# Nanobody design against an Immunity protein 40 domain-containing protein

The target is an Immunity protein 40 domain-containing protein from Bergeyella zoohelcum.

Target sequence: MKRIEQLKDIKSISLVNYGVNNIAFNIQDIKKVLNILKRLNIAVKGGDIWIMRNGELHLTYDNWFCDQLENEMYLMYVERSIEKTQTYIDNYPLDDHAYVEIVI

Starting nanobody (numbered sequentially, as is the target): QVQLVESGGGLVQAGGSLTLSCVASGRTSSRYAMGWFRQAPGKEREFVAAISGGGGSTNYADSVKGRFTISRDDAKNTVYLQMNSLKPEETAVYYCAATSFNFPLTLEKIYDYWGQGTQVTVSS

Predicted structure:
Amino acid sequence: MKRIEQLKDIKSISLVNYGVNNIAFNIQDIKKVLNILKRLNIAVKGGDIWIMRNGELHLTYDNWFCDQLENEMYLMYVERSIEKTQTYIDNYPLDDHAYVEIVI
Amino acid sequence: QVQLVESGGGLVQAGGSLTLSCVASGRTSSRYAMGWFRQAPGKEREFVAAISGGGGSTNYADSVKGRFTISRDDAKNTVYLQMNSLKPEETAVYYCAATSFNFPLTLEKIYDYWGQGTQVTVSS
Repeated sequence: MKRIEQLKDIKSISLVNYGVNNIAFNIQDIKKVLNILKRLNIAVKGGDIWIMRNGELHLTYDNWFCDQLENEMYLMYVERSIEKTQTYIDNYPLDDHAYVEIVI
Repeated sequence: QVQLVESGGGLVQAGGSLTLSCVASGRTSSRYAMGWFRQAPGKEREFVAAISGGGGSTNYADSVKGRFTISRDDAKNTVYLQMNSLKPEETAVYYCAATSFNFPLTLEKIYDYWGQGTQVTVSS
């Protein structure tokens, strides 16, 4: 996730100290993040789950992806990718130590 | 956009062994997690085994742990299910499936692509 001004009020953690040029959001905030991305017509290419332990984030290797289909219109891809992401998060155990890295 | 074809089913005596194969074609990749499910006559389809994209983790139904082994050969776009010490109650149609999720691999509804199935019959 490059800096998106519309996300500035949602608490995030920089992943730069872990070698990743991105940010992560607490899993409980992801629905708000997805609603903003949908309004901005930004597709979700995939994501990774991180777990907070002892003040540090650890990559869990729980992940998903959603590639654009051949001949898929971009706005249809946005909708499908947001829906697939919502499905992934809805079936992930709720844990206030879980953080979600979104790839756009 | 991914096609899956199972093979290797057949008739086997109880206590016997069988290897199932699932060949993926189309826009497939090693990033897909792969699963095996089975459906016995008159029963709902149930989870058997899964392997993550890249092969780093595996999951098994409790009823098959220690007897079944899932593996993948990404160079051949093929997933295998080695079934040992087969029991008559394991008679079923076995389905291969693929998902772009790496969790939770036991959940049927996350799998987007399915094969047509292969019959396994275990006789007493």

Every complex described here is a computed model, and every binding outcome is a prediction drawn from such models, with nothing measured.

## CDR3 between the target's strand and helix

The first candidate carries F101W, and it comes out behind the starting design in the prediction. In the binder's CDR3, Phe101 rests against target Trp64 on a strand and target Lys84, Thr87 and Tyr88 on a helix. Tryptophan keeps Thr87 and Tyr88 and reaches Asn91, but gives up Trp64 and Lys84. Nearby, binder Phe103 gains a backbone hydrogen bond to target Tyr88 and loses touch with Tyr92. The larger ring probably fits less well between strand and helix. The starting design remains the reference, the best so far, on which the next edit is made.

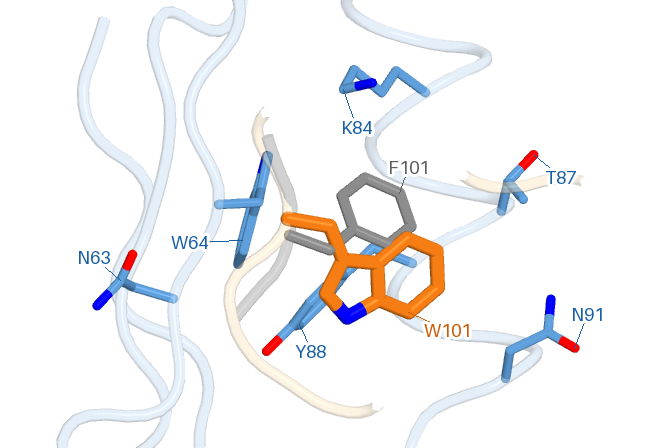
F101W beside target Trp64, Lys84, Thr87, Tyr88 and Asn91, with the old side chain in gray, the new one in orange and the target's residues in blue. Throughout, dashed lines are the polar contacts of just the one model drawn; some don't hold up in repeat predictions, and the text doesn't count them.

With N102T, the modelled interface improves. Binder Asn102 lies against target Asn63, and the two are hydrogen-bonded backbone to backbone. Threonine preserves this and adds hydrogen bonds to the backbone of Asn63 and to target Tyr88. Its short side chain seems to put a hydroxyl just where it can help tie strand and helix together. That apparently outweighs the loss of binder Phe103's contact with target Asp62 and of binder Lys109's hydrogen bond to target Asn91. This candidate becomes the reference.

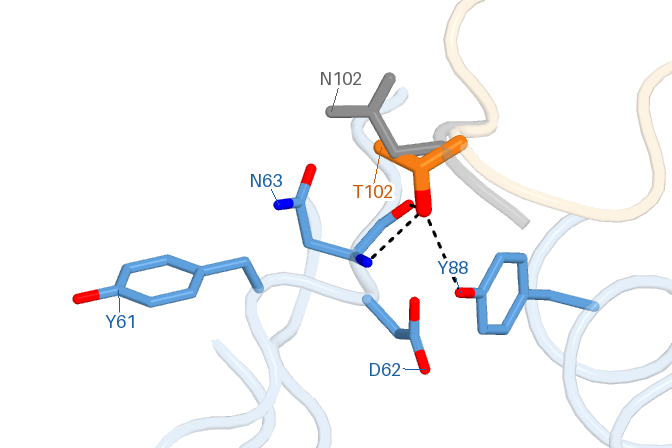
N102T with target Tyr61, Asp62, Asn63 and Tyr88.

The next edit is F103L, and its predicted effect is positive. Binder Phe103 touches target Tyr92 and Pro93, in the loop beyond the helix. Leucine keeps Tyr92 and trades Pro93 for Tyr88 and Asp62. A compact, branched hydrocarbon may settle against these target tyrosines more closely than a flat ring can. Leu103 joins Thr102 in the reference.

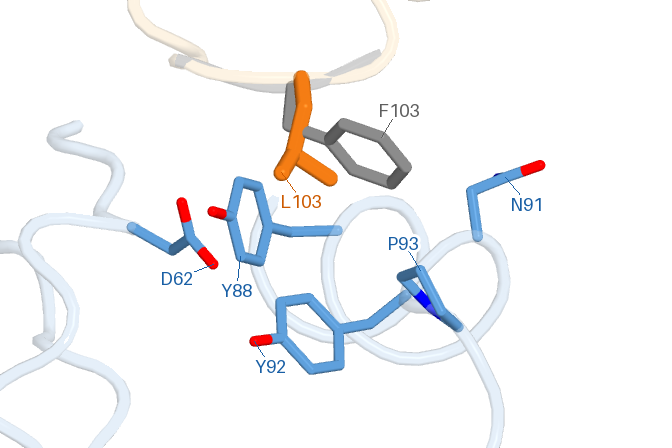
F103L with target Asp62, Tyr88, Tyr92 and Pro93.

For L103Y, predicted affinity is lower. Tyrosine returns to the contacts that phenylalanine had, target Tyr92 and Pro93, and lets go of Tyr88 and Asp62. A new contact between binder Leu107 and target Asn91 does not make up the difference. The matching behavior of the two rings suggests that their shape steers them away from the spot leucine occupies. The reference keeps Leu103.

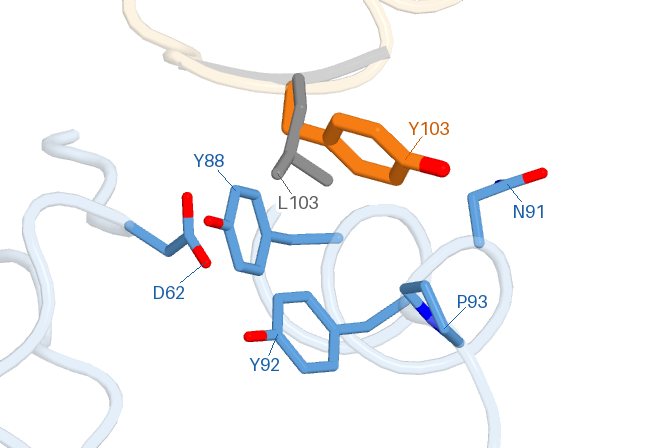
L103Y with target Asp62, Tyr88, Tyr92 and Pro93.

## The strand around target Asn63 and Phe65

G53R, in CDR2, leaves predicted binding essentially unchanged. Binder Gly53 has no lasting contact with the target, whereas arginine is long enough to hydrogen-bond to target Asn63. Binder Arg31 also forms a salt bridge with target Asp67, and binder Lys109 leans on target Thr87. The contacts do not explain why these additions bring no gain, although holding a flexible, well-solvated side chain in place has a cost. The edit is not carried forward.

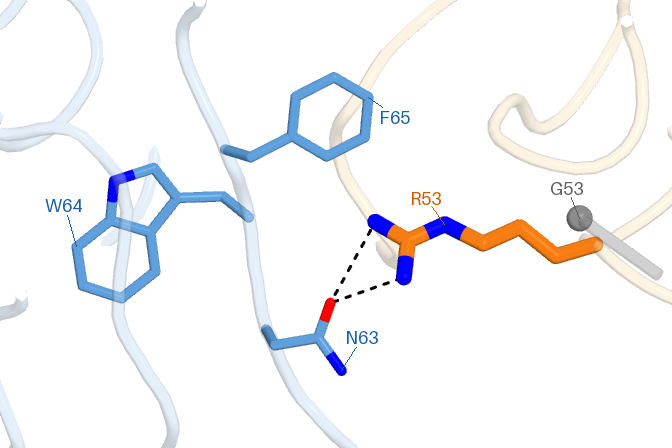
G53R with target Asn63, Trp64 and Phe65.

The candidate with S100G comes out about level with the reference in the prediction. Binder Ser100 lies against target Phe65 and bonds to its backbone through both side chain and main chain. Glycine retains only the main-chain bond, and binder Leu103 loses target Asp62. In exchange, binder Tyr32 hydrogen-bonds to target Asp67, the backbone of binder Lys109 bonds to target Lys84, and binder Asp112 forms a salt bridge with target Arg80. Removing the side chain may let the loop settle differently, with gains and losses roughly cancelling. The reference stays as it is.

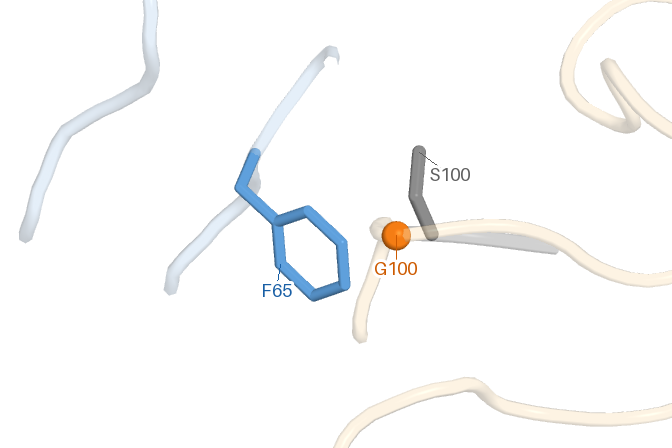
S100G with target Phe65.

When R27H and S100I are made together, predicted binding is sharply reduced. The model cannot place this nanobody on the target reliably, so there are no new contacts to read. In the reference, CDR1's Arg27 only grazes target Gln68 and Glu70, while binder Ser100 sits directly against the strand at target Phe65. Crowding by the branched isoleucine is the likelier cause, but this pair cannot separate the edits. Both are dropped.

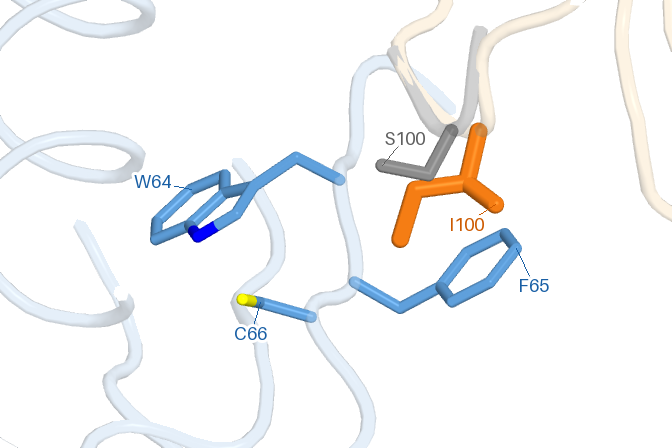
S100I laid onto the earlier design's pose, with target Trp64, Phe65 and Cys66.

Combining G53R and S100G gives higher predicted affinity. Binder Arg53 hydrogen-bonds to target Asn63, and binder Gly100 keeps the main-chain bond to target Phe65 while shedding serine's other contacts. Along the helix, binder Lys109 touches target Thr87 and bonds through its backbone to Lys84, and binder Asp112 gains the salt bridge with target Arg80. Binder Leu103 again loses target Asp62.

Neither edit helps alone, so the benefit belongs to the pair. One reading is that glycine lets CDR3 engage the helix while arginine makes up for the lighter hold on the strand. The reference now carries Arg53, Gly100, Thr102 and Leu103.

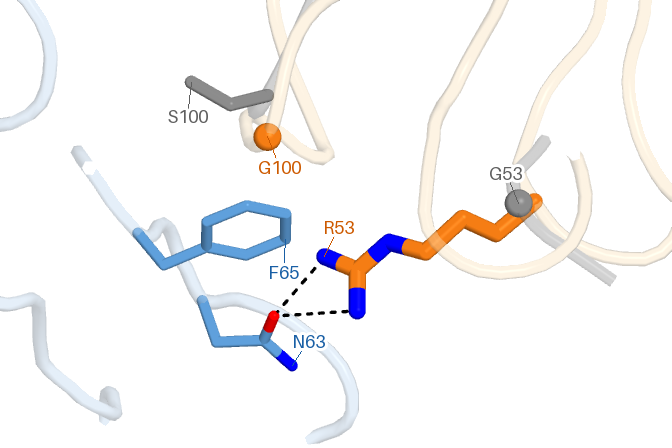
G53R and S100G with target Asn63 and Phe65.

## The tyrosine patch and the flanking contacts

L103D has a strongly negative predicted effect. Binder Leu103 rests on target Tyr88 and Tyr92, and with aspartate in its place no dependable binding arrangement emerges. The edit removes a nonpolar contact and brings a negative charge near target Asp62, so both the cost of shedding water and charge repulsion are plausible causes. The reference is retained.

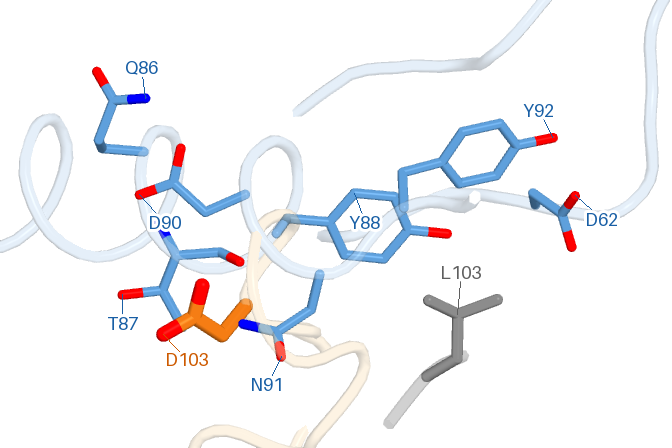
L103D laid onto the earlier design's pose, with target Asp62, Tyr88, Asn91 and Tyr92.

The candidate bearing R53A and G100K falls far behind in the prediction, and its position on the target is uncertain. Alanine cannot supply binder Arg53's hydrogen bond to target Asn63, and lysine puts a long, charged chain where binder Gly100 meets the backbone of target Phe65. Since Gly100 without Arg53 gives a sound complex in an earlier candidate, lysine is the stronger suspect. Neither edit is kept.

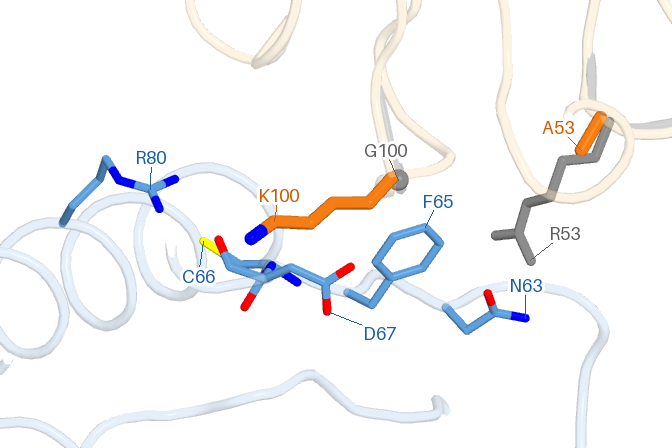
R53A and G100K laid onto the earlier design's pose, with target Asn63, Phe65, Asp67 and Arg80.

With L103H, the modelled interface deteriorates markedly. Histidine leaves target Tyr88 and Tyr92 to lie against target Asp62 and hydrogen-bond to it. The contact with target Asn91 also passes from binder Pro104 to binder Leu105, a sign that the loop shifts. A polar bond to the aspartate appears to be a poor exchange for leucine's nonpolar contact with the tyrosines. Leu103 stays.

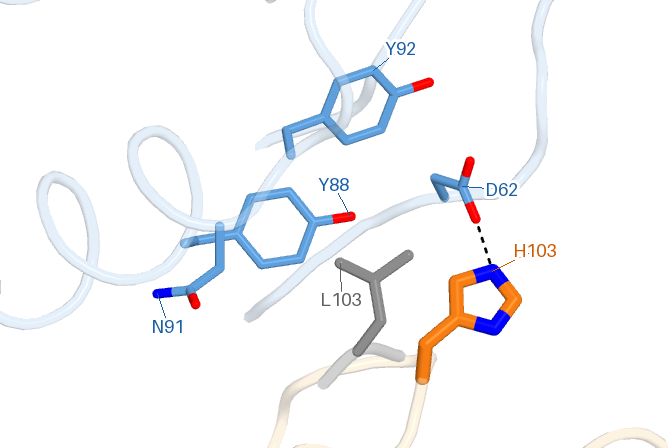
L103H with target Asp62, Tyr88, Asn91 and Tyr92.

Predicted affinity is much lower for G100S together with D112T, and the model finds no trustworthy placement. In the reference, binder Gly100 bonds to the backbone of target Phe65, and binder Asp112 forms salt bridges with target Arg80 and Lys84. Restoring serine alone would recreate the earlier G53R candidate, which models well and trails the present reference by a smaller margin. That points to D112T, probably because neutral threonine cannot pair with the helix's positive charges. The reference does not change.

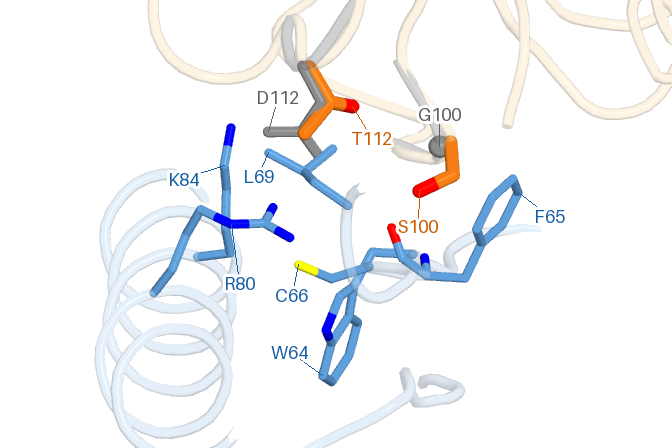
G100S and D112T laid onto the earlier design's pose, with target Phe65, Arg80 and Lys84.

R31I paired with L103M comes out far behind in the prediction. Binder Arg31, in CDR1, lies against target Phe65, but isoleucine makes no consistent contact. Binder Ser30 moves in to touch Phe65 and hydrogen-bond to target Asp67, and binder Arg53 loses its bond to target Asn63. Methionine meanwhile keeps leucine's partners, target Tyr88 and Tyr92. The visible disruption is therefore on the CDR1 and CDR2 side, though a poorer fit by methionine cannot be excluded. Both edits are set aside.

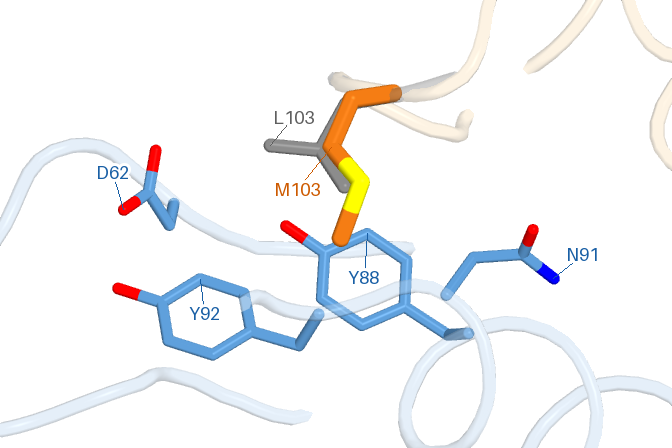
L103M with target Asp62, Tyr88, Asn91 and Tyr92.

## Backbone pairing along the strand

G100I on its own greatly reduces predicted binding, and the nanobody has no well-defined position in the model. Binder Gly100 approaches target Phe65 closely enough for their backbones to bond, and a side chain that branches next to the main chain probably obstructs that approach. The result also suggests that isoleucine is enough to account for the earlier outcome of R27H with S100I. The reference keeps glycine.

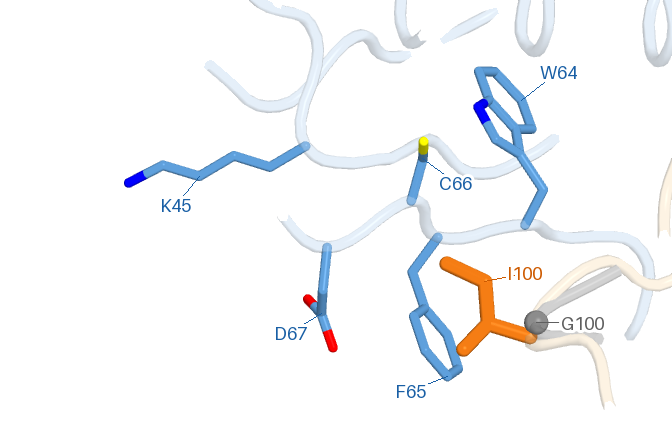
G100I laid onto the earlier design's pose, with target Trp64, Phe65, Cys66 and Asp67.

For G100L, the predicted effect is strongly negative, again without a credible placement. Leucine branches one carbon farther out than isoleucine, yet it seems no easier to fit where binder Gly100 bonds to target Phe65. The likely limit is room for a side chain, wherever it branches. The edit is discarded.

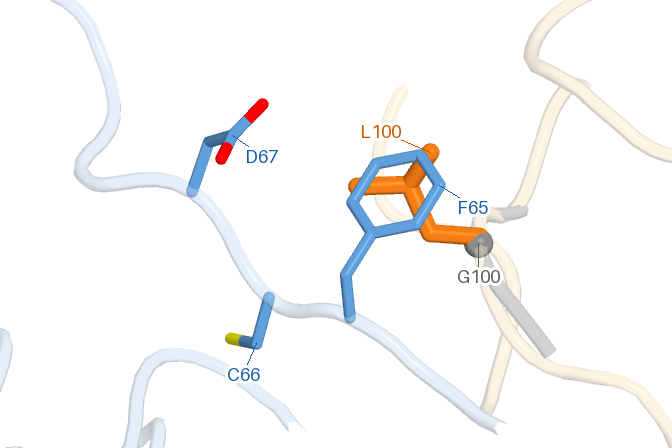
G100L laid onto the earlier design's pose, with target Phe65, Cys66 and Asp67.

Making T102L with Y113L lowers predicted affinity steeply and leaves the binding arrangement unresolved. Binder Thr102 nestles against target Asp62 and Asn63, with hydrogen bonds to the Asn63 backbone and to target Tyr88. Leucine is larger and has no hydroxyl to offer this polar site. At the other position, the edit replaces the ring with which binder Tyr113 touches target Leu69. Thr102 looks like the greater loss, but neither edit is tested alone, and neither is adopted.

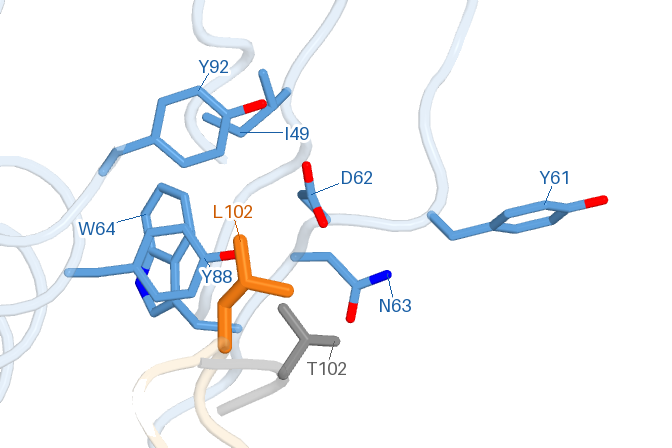
T102L laid onto the earlier design's pose, with target Asp62, Asn63, Trp64 and Tyr88.

Under R53W and G100P, the modelled interface deteriorates severely. Binder Trp53 finds no steady partner, so arginine's bond to target Asn63 disappears. Binder Pro100 keeps a backbone bond to target Phe65 and also rests against it. Farther along CDR3, however, the Ile110 backbone loses target Lys84, Asp112 loses target Arg80, and Tyr113 loses target Leu69. Proline's compact ring may fit at the strand while constraining the rest of the loop, though its share cannot be separated from tryptophan's. The reference stands.

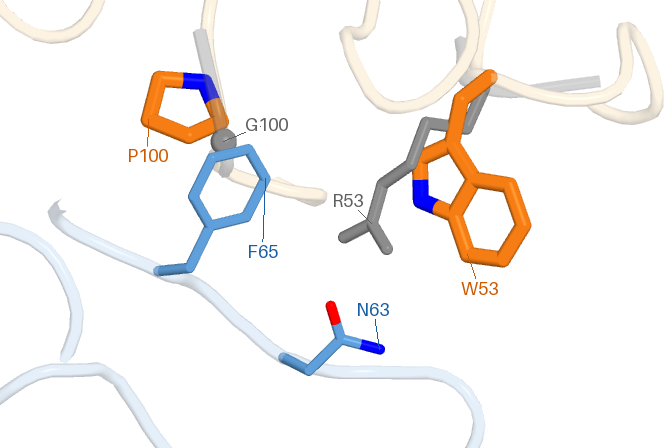
R53W and G100P with target Asn63 and Phe65.

## The resulting interface

The best design overall carries G53R, S100G, N102T and F103L. It comes out far ahead of the starting nanobody in the prediction, and its interface is modelled with confidence.

Final sequence: QVQLVESGGGLVQAGGSLTLSCVASGRTSSRYAMGWFRQAPGKEREFVAAISRGGGSTNYADSVKGRFTISRDDAKNTVYLQMNSLKPEETAVYYCAATGFTLPLTLEKIYDYWGQGTQVTVSS

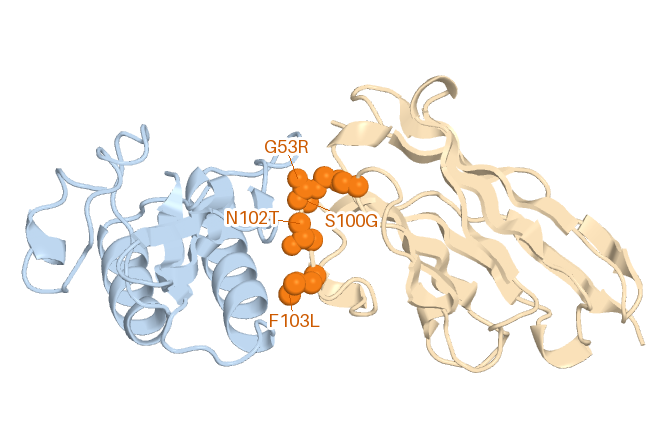
The whole final complex, with the target in pale blue, the binder in pale orange and the side chains that differ from the start as orange spheres.

The predictions favor a CDR3 that pairs its backbone with the target's strand at Asn63 and Phe65 while covering the neighboring helix. Binder position 100 does best with a very small residue, preferably glycine accompanied by Arg53 reaching target Asn63. Position 101 favors phenylalanine over tryptophan for spanning target Trp64 and the helix. Position 102 favors threonine, small and able to hydrogen-bond to both target Asn63 and Tyr88. Position 103 favors nonpolar leucine against target Tyr88 and Tyr92.

Around this core, the predictions support a negative charge at binder position 112, facing target Arg80 and Lys84. Binder Arg31 against target Phe65 and binder Tyr113 against target Leu69 are worth preserving too, although the evidence for each comes only from paired edits. The changes to avoid, on these predictions, are bulky side chains at position 100, a larger ring at 101, aromatic or charged residues at 103, and probably any loss of the hydroxyl at 102 or the charge at 112.